The surface this binder covers is a patch of strands and adjoining loops on a head-tail adaptor protein from Hymenobacteraceae, with nonpolar, polar and charged side chains mixed across it. The binder is a helical minibinder of 68 residues. All structures and binding effects below are model predictions, so experiments could tell a different story.

Target sequence: MRTGDHRHRITLWQDVPEKQPNGDLTGERVHILDMWAKVTPMTGTRALNAAQILNGRPYEIEVRNPSPVQVTEDMLVQWDDTFITVKSAVDLDARGEVVLITGTATK

Starting binder: SEEVKRAYKKIIRNLLRTLEMLLERSEGDGEEDEELRYYAAMARMYIEKGDDEEEMRKFIIEVIKKLQ

Modelled complex:
């Protein structure tokens, strides 16, 4: 709605699994881009329904003028100390100028 | 492991979507388009035939760096 509302700085990461020499499986988070967004925790009945399906604390992340990178479900959004696993990303307008990301905090 | 290879191929499929989108929007014939076409072709090869975890991981990181 208001352009001033997209004042949260987020970082987009790709989680890339890596096998260590000792055989342990670890993940490396590879930086993709930083962008401005509006980050909103879901609340109320909508959050309860989403939490049942998404198994975590649900968030909505709105991005205007998205980067050249298509946001996908295997990515993480970092907002401050919170890491949000992307569950979906859809265009809100026909021109693709606003993208709505839905995700869950992994803890 | 098969789980890691499957995860890498999923990541590569998603990167391919970005590469295809960039190529569709550019309609260019410049040097940058040639590089994007190369990465898209490599992505398709790894999705179909990829079996080397280290090779696929290096490719993933290389493509992400080019998108920055």

Each candidate makes one swap in the running best, which at first is the starting binder.

## Candidate 1: N14Y

Binder N14, in helix 1, rests against target T72 and hydrogen-bonds to target D74. The N14Y variant is predicted to perform far worse against the target than the running best. It has no reliable placement on the target, so there are no new contacts to read. Possibly the ring is too bulky for a spot that suits a small amide.

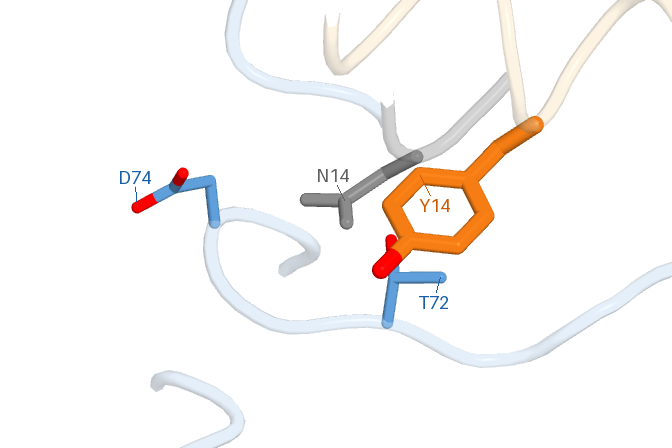
N14Y beside target T72 and D74, with the old side chain in gray, the new one in orange and target residues in blue. Here and below, any dashes link polar atoms that lie close in one sampled model; the text counts only contacts that most of the models share.

## Candidate 2: L67Y

Binder L67, in helix 3, leans on target V69. Swapping it for tyrosine destabilizes the modelled complex. The ring only grazes target I32 and P68 and gives up the V69 contact, which suggests that leucine's shape fits this nonpolar spot better.

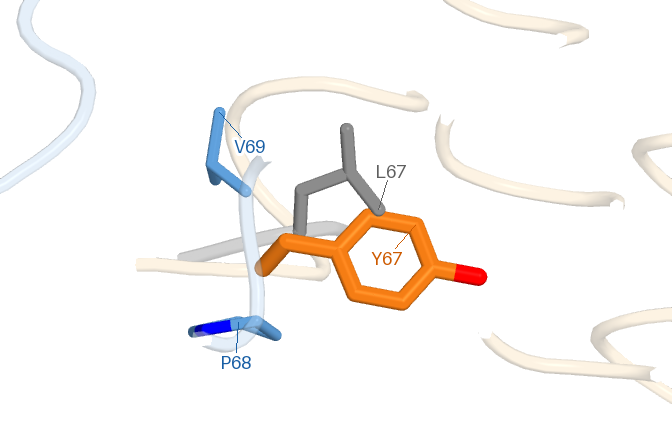
L67Y with target P68 and V69.

## Candidate 3: V4L

Binder V4, early in helix 1, just brushes target L25. The V4L variant is predicted to bind more avidly than the running best. L4 settles against target P17, while binder A7 loses its packing there. The extra carbon probably lets position 4 reach the nonpolar proline ring. V4L is carried forward.

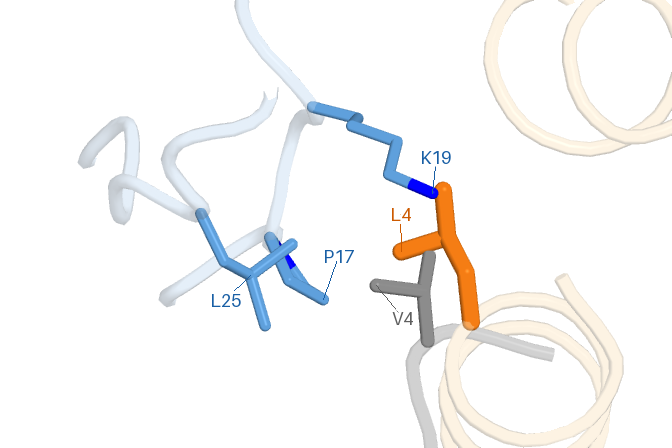
V4L with target P17, K19 and L25.

## Candidate 4: I61K

Binder I61, in helix 3, makes no consistent contact with the target. With I61K, the computed affinity rises above that of the running best. K61 forms a salt bridge with target E28, and binder R57 gains packing against target E18. The likely benefit is a long, positive side chain reaching an acid that isoleucine cannot pair with. The running best is now V4L+I61K.

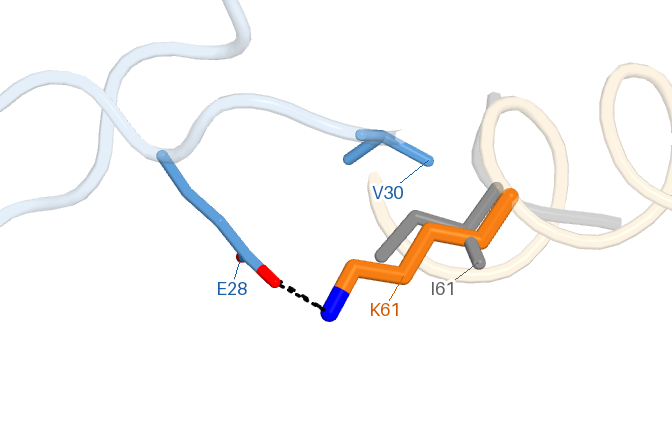
I61K with target E28 and V30.

## Candidate 5: K61Y

Tyrosine now replaces that same lysine, the partner of target E28. With K61Y in place, the binder is expected to bind the target less well. It adopts a different pose, in which Y61 hydrogen-bonds to the backbone of target H31 and the salt bridge is gone. Both uncharged residues tried here trail lysine, which points to the charge, though the shifted pose complicates the comparison.

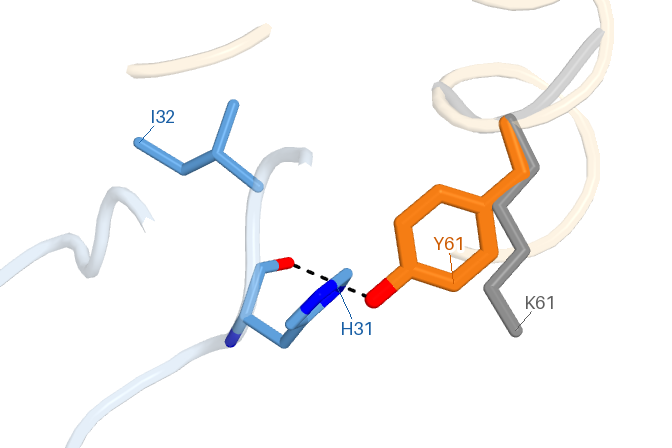
K61Y with target H31 and I32, the old binder laid onto the new pose.

## Candidate 6: M21R

Binder M21, in helix 1, lies across target V69 and Q70. The M21R variant is predicted to perform worse than the running best. R21 only skims target Q70 and D91, and binder R25 loses its hold on target P66 and S67, although binder I11 and L22 gain packing. A charged tip is probably a poor substitute for methionine against a valine.

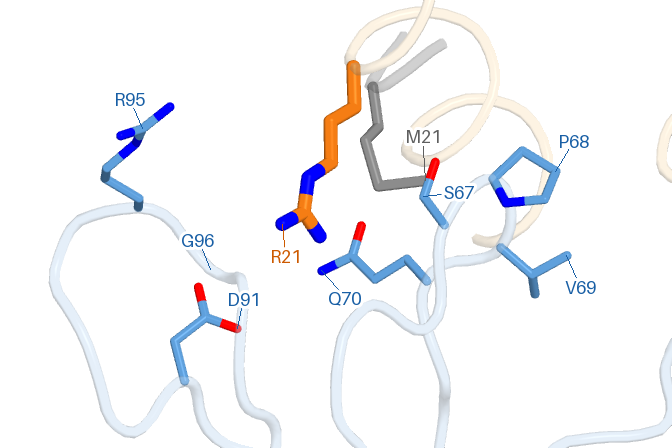
M21R with nearby target residues, including V69, Q70 and D91.

## Candidate 7: R25M

One turn further along, binder R25 sits against target P66 and hydrogen-bonds to the backbone of target S67. The computed result of R25M is a less stable complex. M25 makes only glancing contact with target P68, and binder M21 slips off target V69. Methionine's side chain cannot donate a hydrogen bond, so the swap probably removes a tether to this loop.

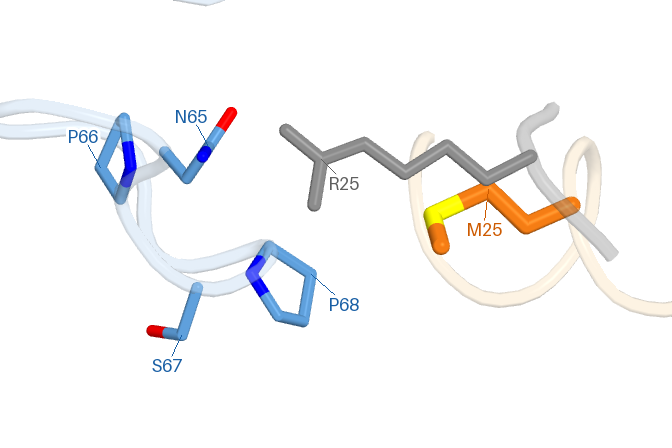
R25M with target N65, P66, S67 and P68.

## Candidate 8: A7R

Binder A7, in helix 1, has only marginal contact with target P17 in the running best. The A7R variant is expected to bind less avidly. R7 does press against P17, and some packing appears elsewhere, but binder T18 and M21 lose target V69, and binder R25 loses target P66. Accommodating the large side chain may disturb the fit further along the helix.

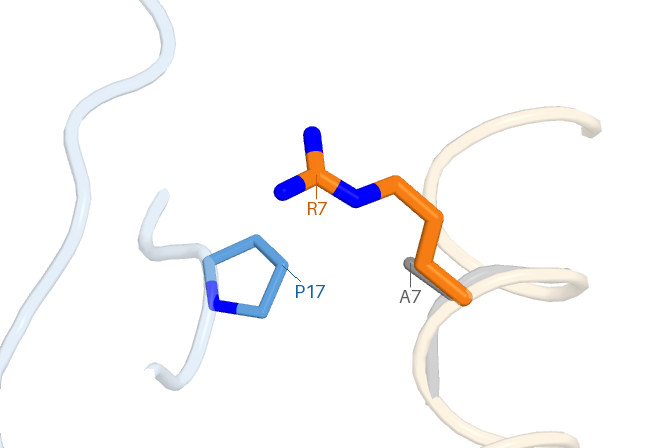
A7R with target P17.

## Candidate 9: L4K

Lysine replaces binder L4, which rests on target P17. The variant's predicted affinity sinks below that of the running best. The binder sits differently, with K4 only brushing target V16, E28 and V30. Taken with the valine result, this suggests that position 4 needs both reach and a nonpolar end.

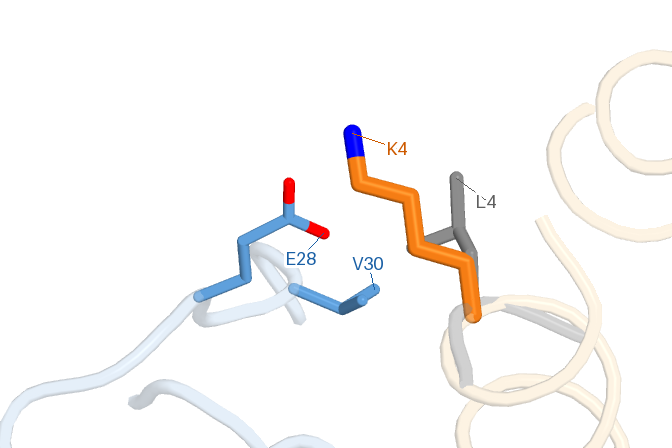
L4K with target E28 and V30, the old binder superimposed on the new pose.

## Candidate 10: L67E

Glutamate takes the place of binder L67, the helix 3 contact with target V69. With L67E, the binder is predicted to bind far worse. E67 finds no lasting contact, and the salt bridge from binder K10 to target E73 disappears. A carboxylate is costly to bury beside a valine, so this position, where tyrosine also falls short, seems to prefer an aliphatic side chain.

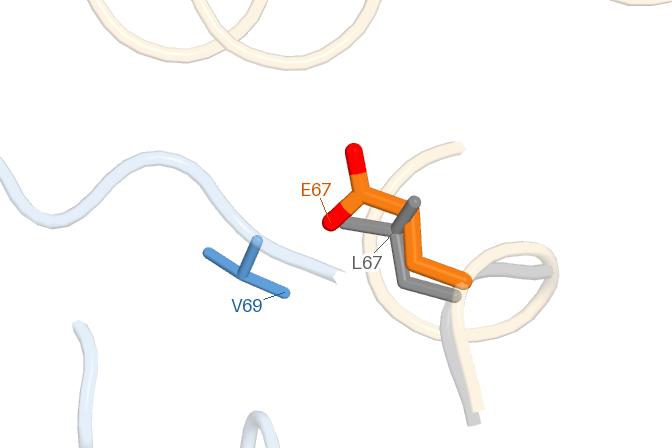
L67E with target V69.

## Candidate 11: R57A

Binder R57, in helix 3, lies along target E18 and forms salt bridges with both it and target E28. In the model, R57A performs far worse than the running best. Alanine keeps no regular contact with the target, and binder T18 and R25 lose contacts on the loop side. Removing a positive charge that serves two acids is the most likely cause.

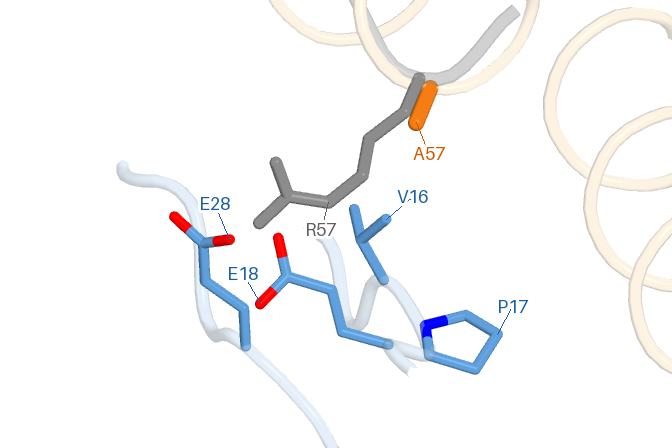
R57A with target V16, P17, E18 and E28.

## Candidate 12: K10H

Binder K10, in helix 1, packs against target E73 and forms a salt bridge with it. K10H is predicted to destabilize the complex. H10 still reaches E73, but through a hydrogen bond, and binder R25 and L67 lose their loop contacts. Histidine is shorter and mostly uncharged at neutral pH, so it probably makes a weaker partner for glutamate.

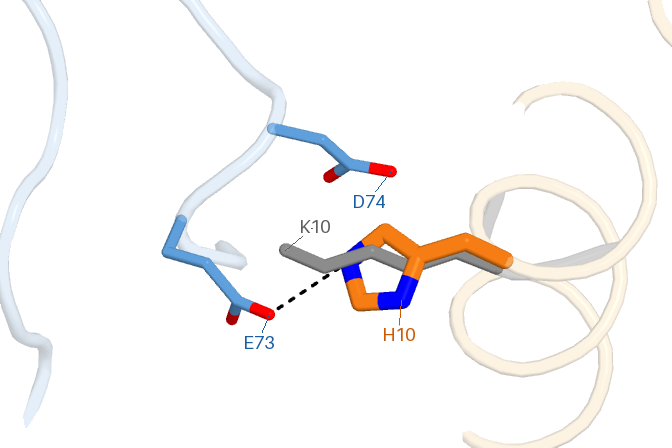
K10H with target E73 and D74.

## Candidate 13: N14L

In the running best, binder N14 touches target T72 but no longer shows the hydrogen bond to target D74. The N14L variant is expected to bind far less avidly. L14 keeps the T72 contact, yet binder K10 loses its salt bridge, and binder M21 and R25 lose packing on target V69 and P66. Leucine is only modestly larger than asparagine, so polarity or exact shape may matter here along with size.

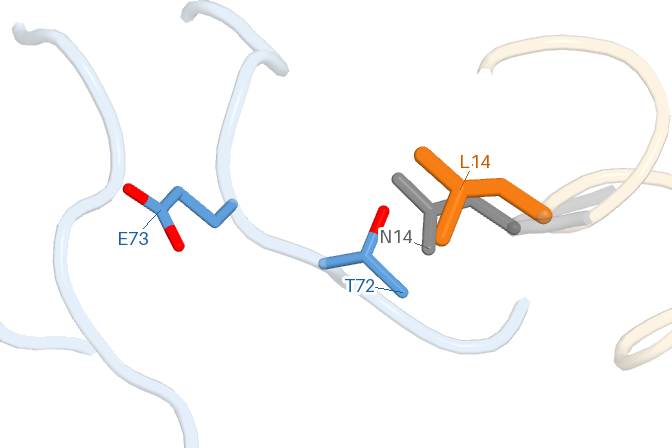
N14L with target T72 and E73.

## Candidate 14: L22I

Binder L22, in helix 1, lightly touches target P68. With L22I, the modelled affinity falls below that of the running best. I22 and binder M21 both pack against P68, but M21 leaves target V69 and binder R25 lets go of target P66 and S67. Branching nearer the backbone may change how the helix meets the loop, trading away more useful contacts.

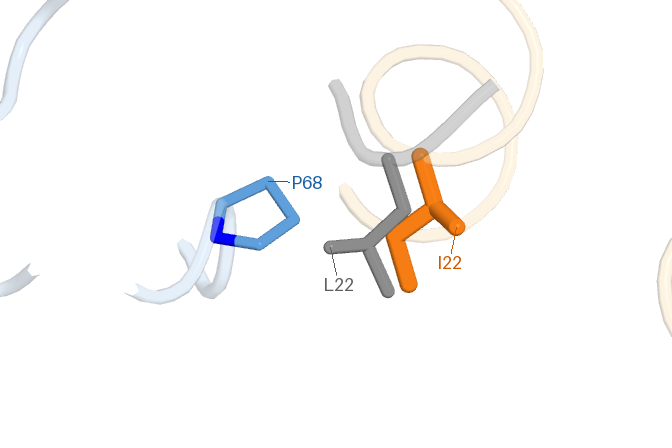
L22I with target P68.

## Candidate 15: N14F

Phenylalanine replaces binder N14, next to target T72. With N14F in place, predicted binding is far worse. The ring still meets T72, but binder T18 loses its hydrogen bond to the backbone of target Q70, and binder M21 and R25 come off target V69 and P66. Tyrosine, leucine and phenylalanine are all larger and more hydrophobic than asparagine, which suggests a site suited to a small polar residue.

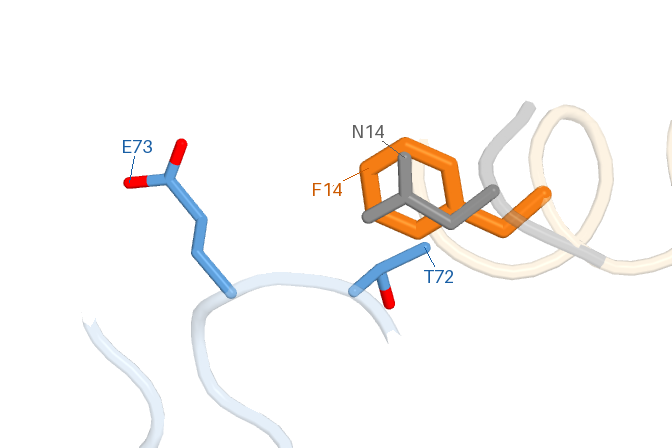
N14F with target T72 and E73.

## Candidate 16: Y8F

Binder Y8, in helix 1, rests on target P17 and hydrogen-bonds to its backbone. Y8F, which removes only the hydroxyl, destabilizes the computed complex. F8 keeps the packing without the hydrogen bond. Binder R57 picks up a bond to the P17 backbone but loses its salt bridge with target E18. The hydroxyl probably helps directly, and may also leave R57 free to pair with that acid.

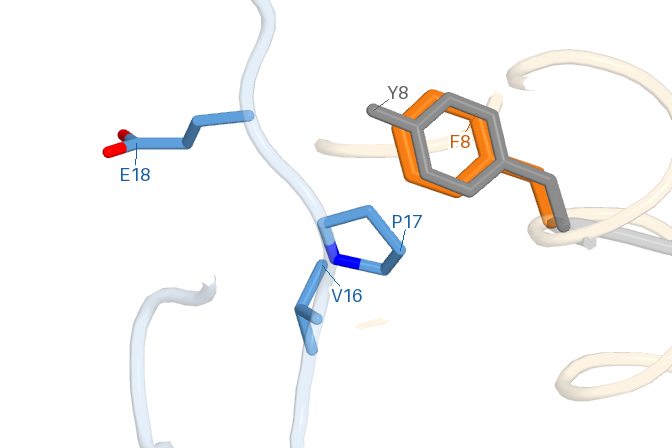
Y8F with target V16, P17 and E18.

## Candidate 17: I64V

Binder I64, in helix 3, nestles among target Q14, V30 and I32. The I64V variant is predicted to perform far worse than the running best. V64 touches the same residues, so its own contacts do not explain the size of the drop. Binder M21 and L67 lose target V69, and binder R25 loses target P66, hinting that the missing carbon affects how both helices sit.

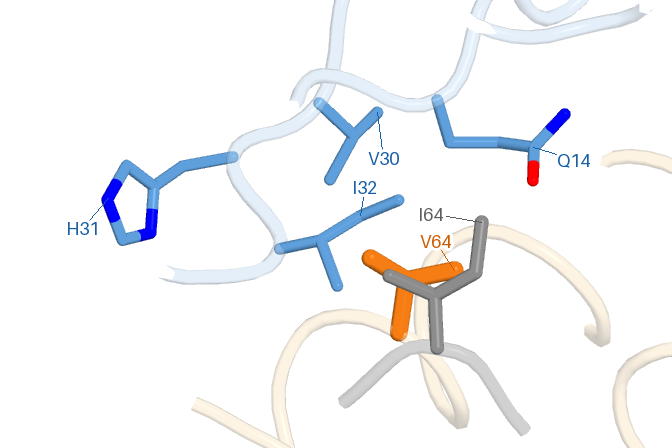
I64V with target Q14, V30, H31 and I32.

## What this target wants from a binder

The best design overall is V4L+I61K. It is predicted to bind better than the starting binder, and its interface is modelled with confidence.

Final binder: SEELKRAYKKIIRNLLRTLEMLLERSEGDGEEDEELRYYAAMARMYIEKGDDEEEMRKFIKEVIKKLQ

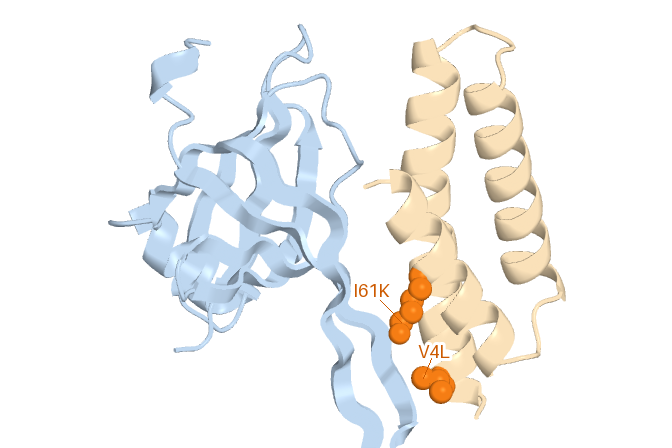
The whole final complex, with the target in pale blue, the binder in pale orange and the V4L+I61K side chains as orange spheres.

On the target's strands, the predictions favor covering P17 with binder L4, for nonpolar reach, and binder Y8, for a ring plus a hydrogen bond to the backbone. The nearby target acids E18 and E28 call for long, positive side chains, supplied by binder R57 and K61. Against target Q14, V30 and I32, isoleucine at binder position 64 is strongly preferred to the smaller valine.

On the loops, the predictions favor binder M21 and L67 as nonpolar partners for target V69, binder K10 as the countercharge to target E73, and the small, polar binder N14 beside target T72. Binder R25 and T18 add hydrogen bonds to the target backbone, though T18 itself is untested.

The swaps the predictions disfavor most are a larger hydrophobic or aromatic residue at binder position 14, an acid at 67, and trimming 57 or 64. They also argue against arginine at 7 or 21, and against lysine at 4. A new contact is not necessarily a gain: several weaker candidates add packing on target P68 while losing it on target P66 or V69, so judge each swap by the whole modelled interface.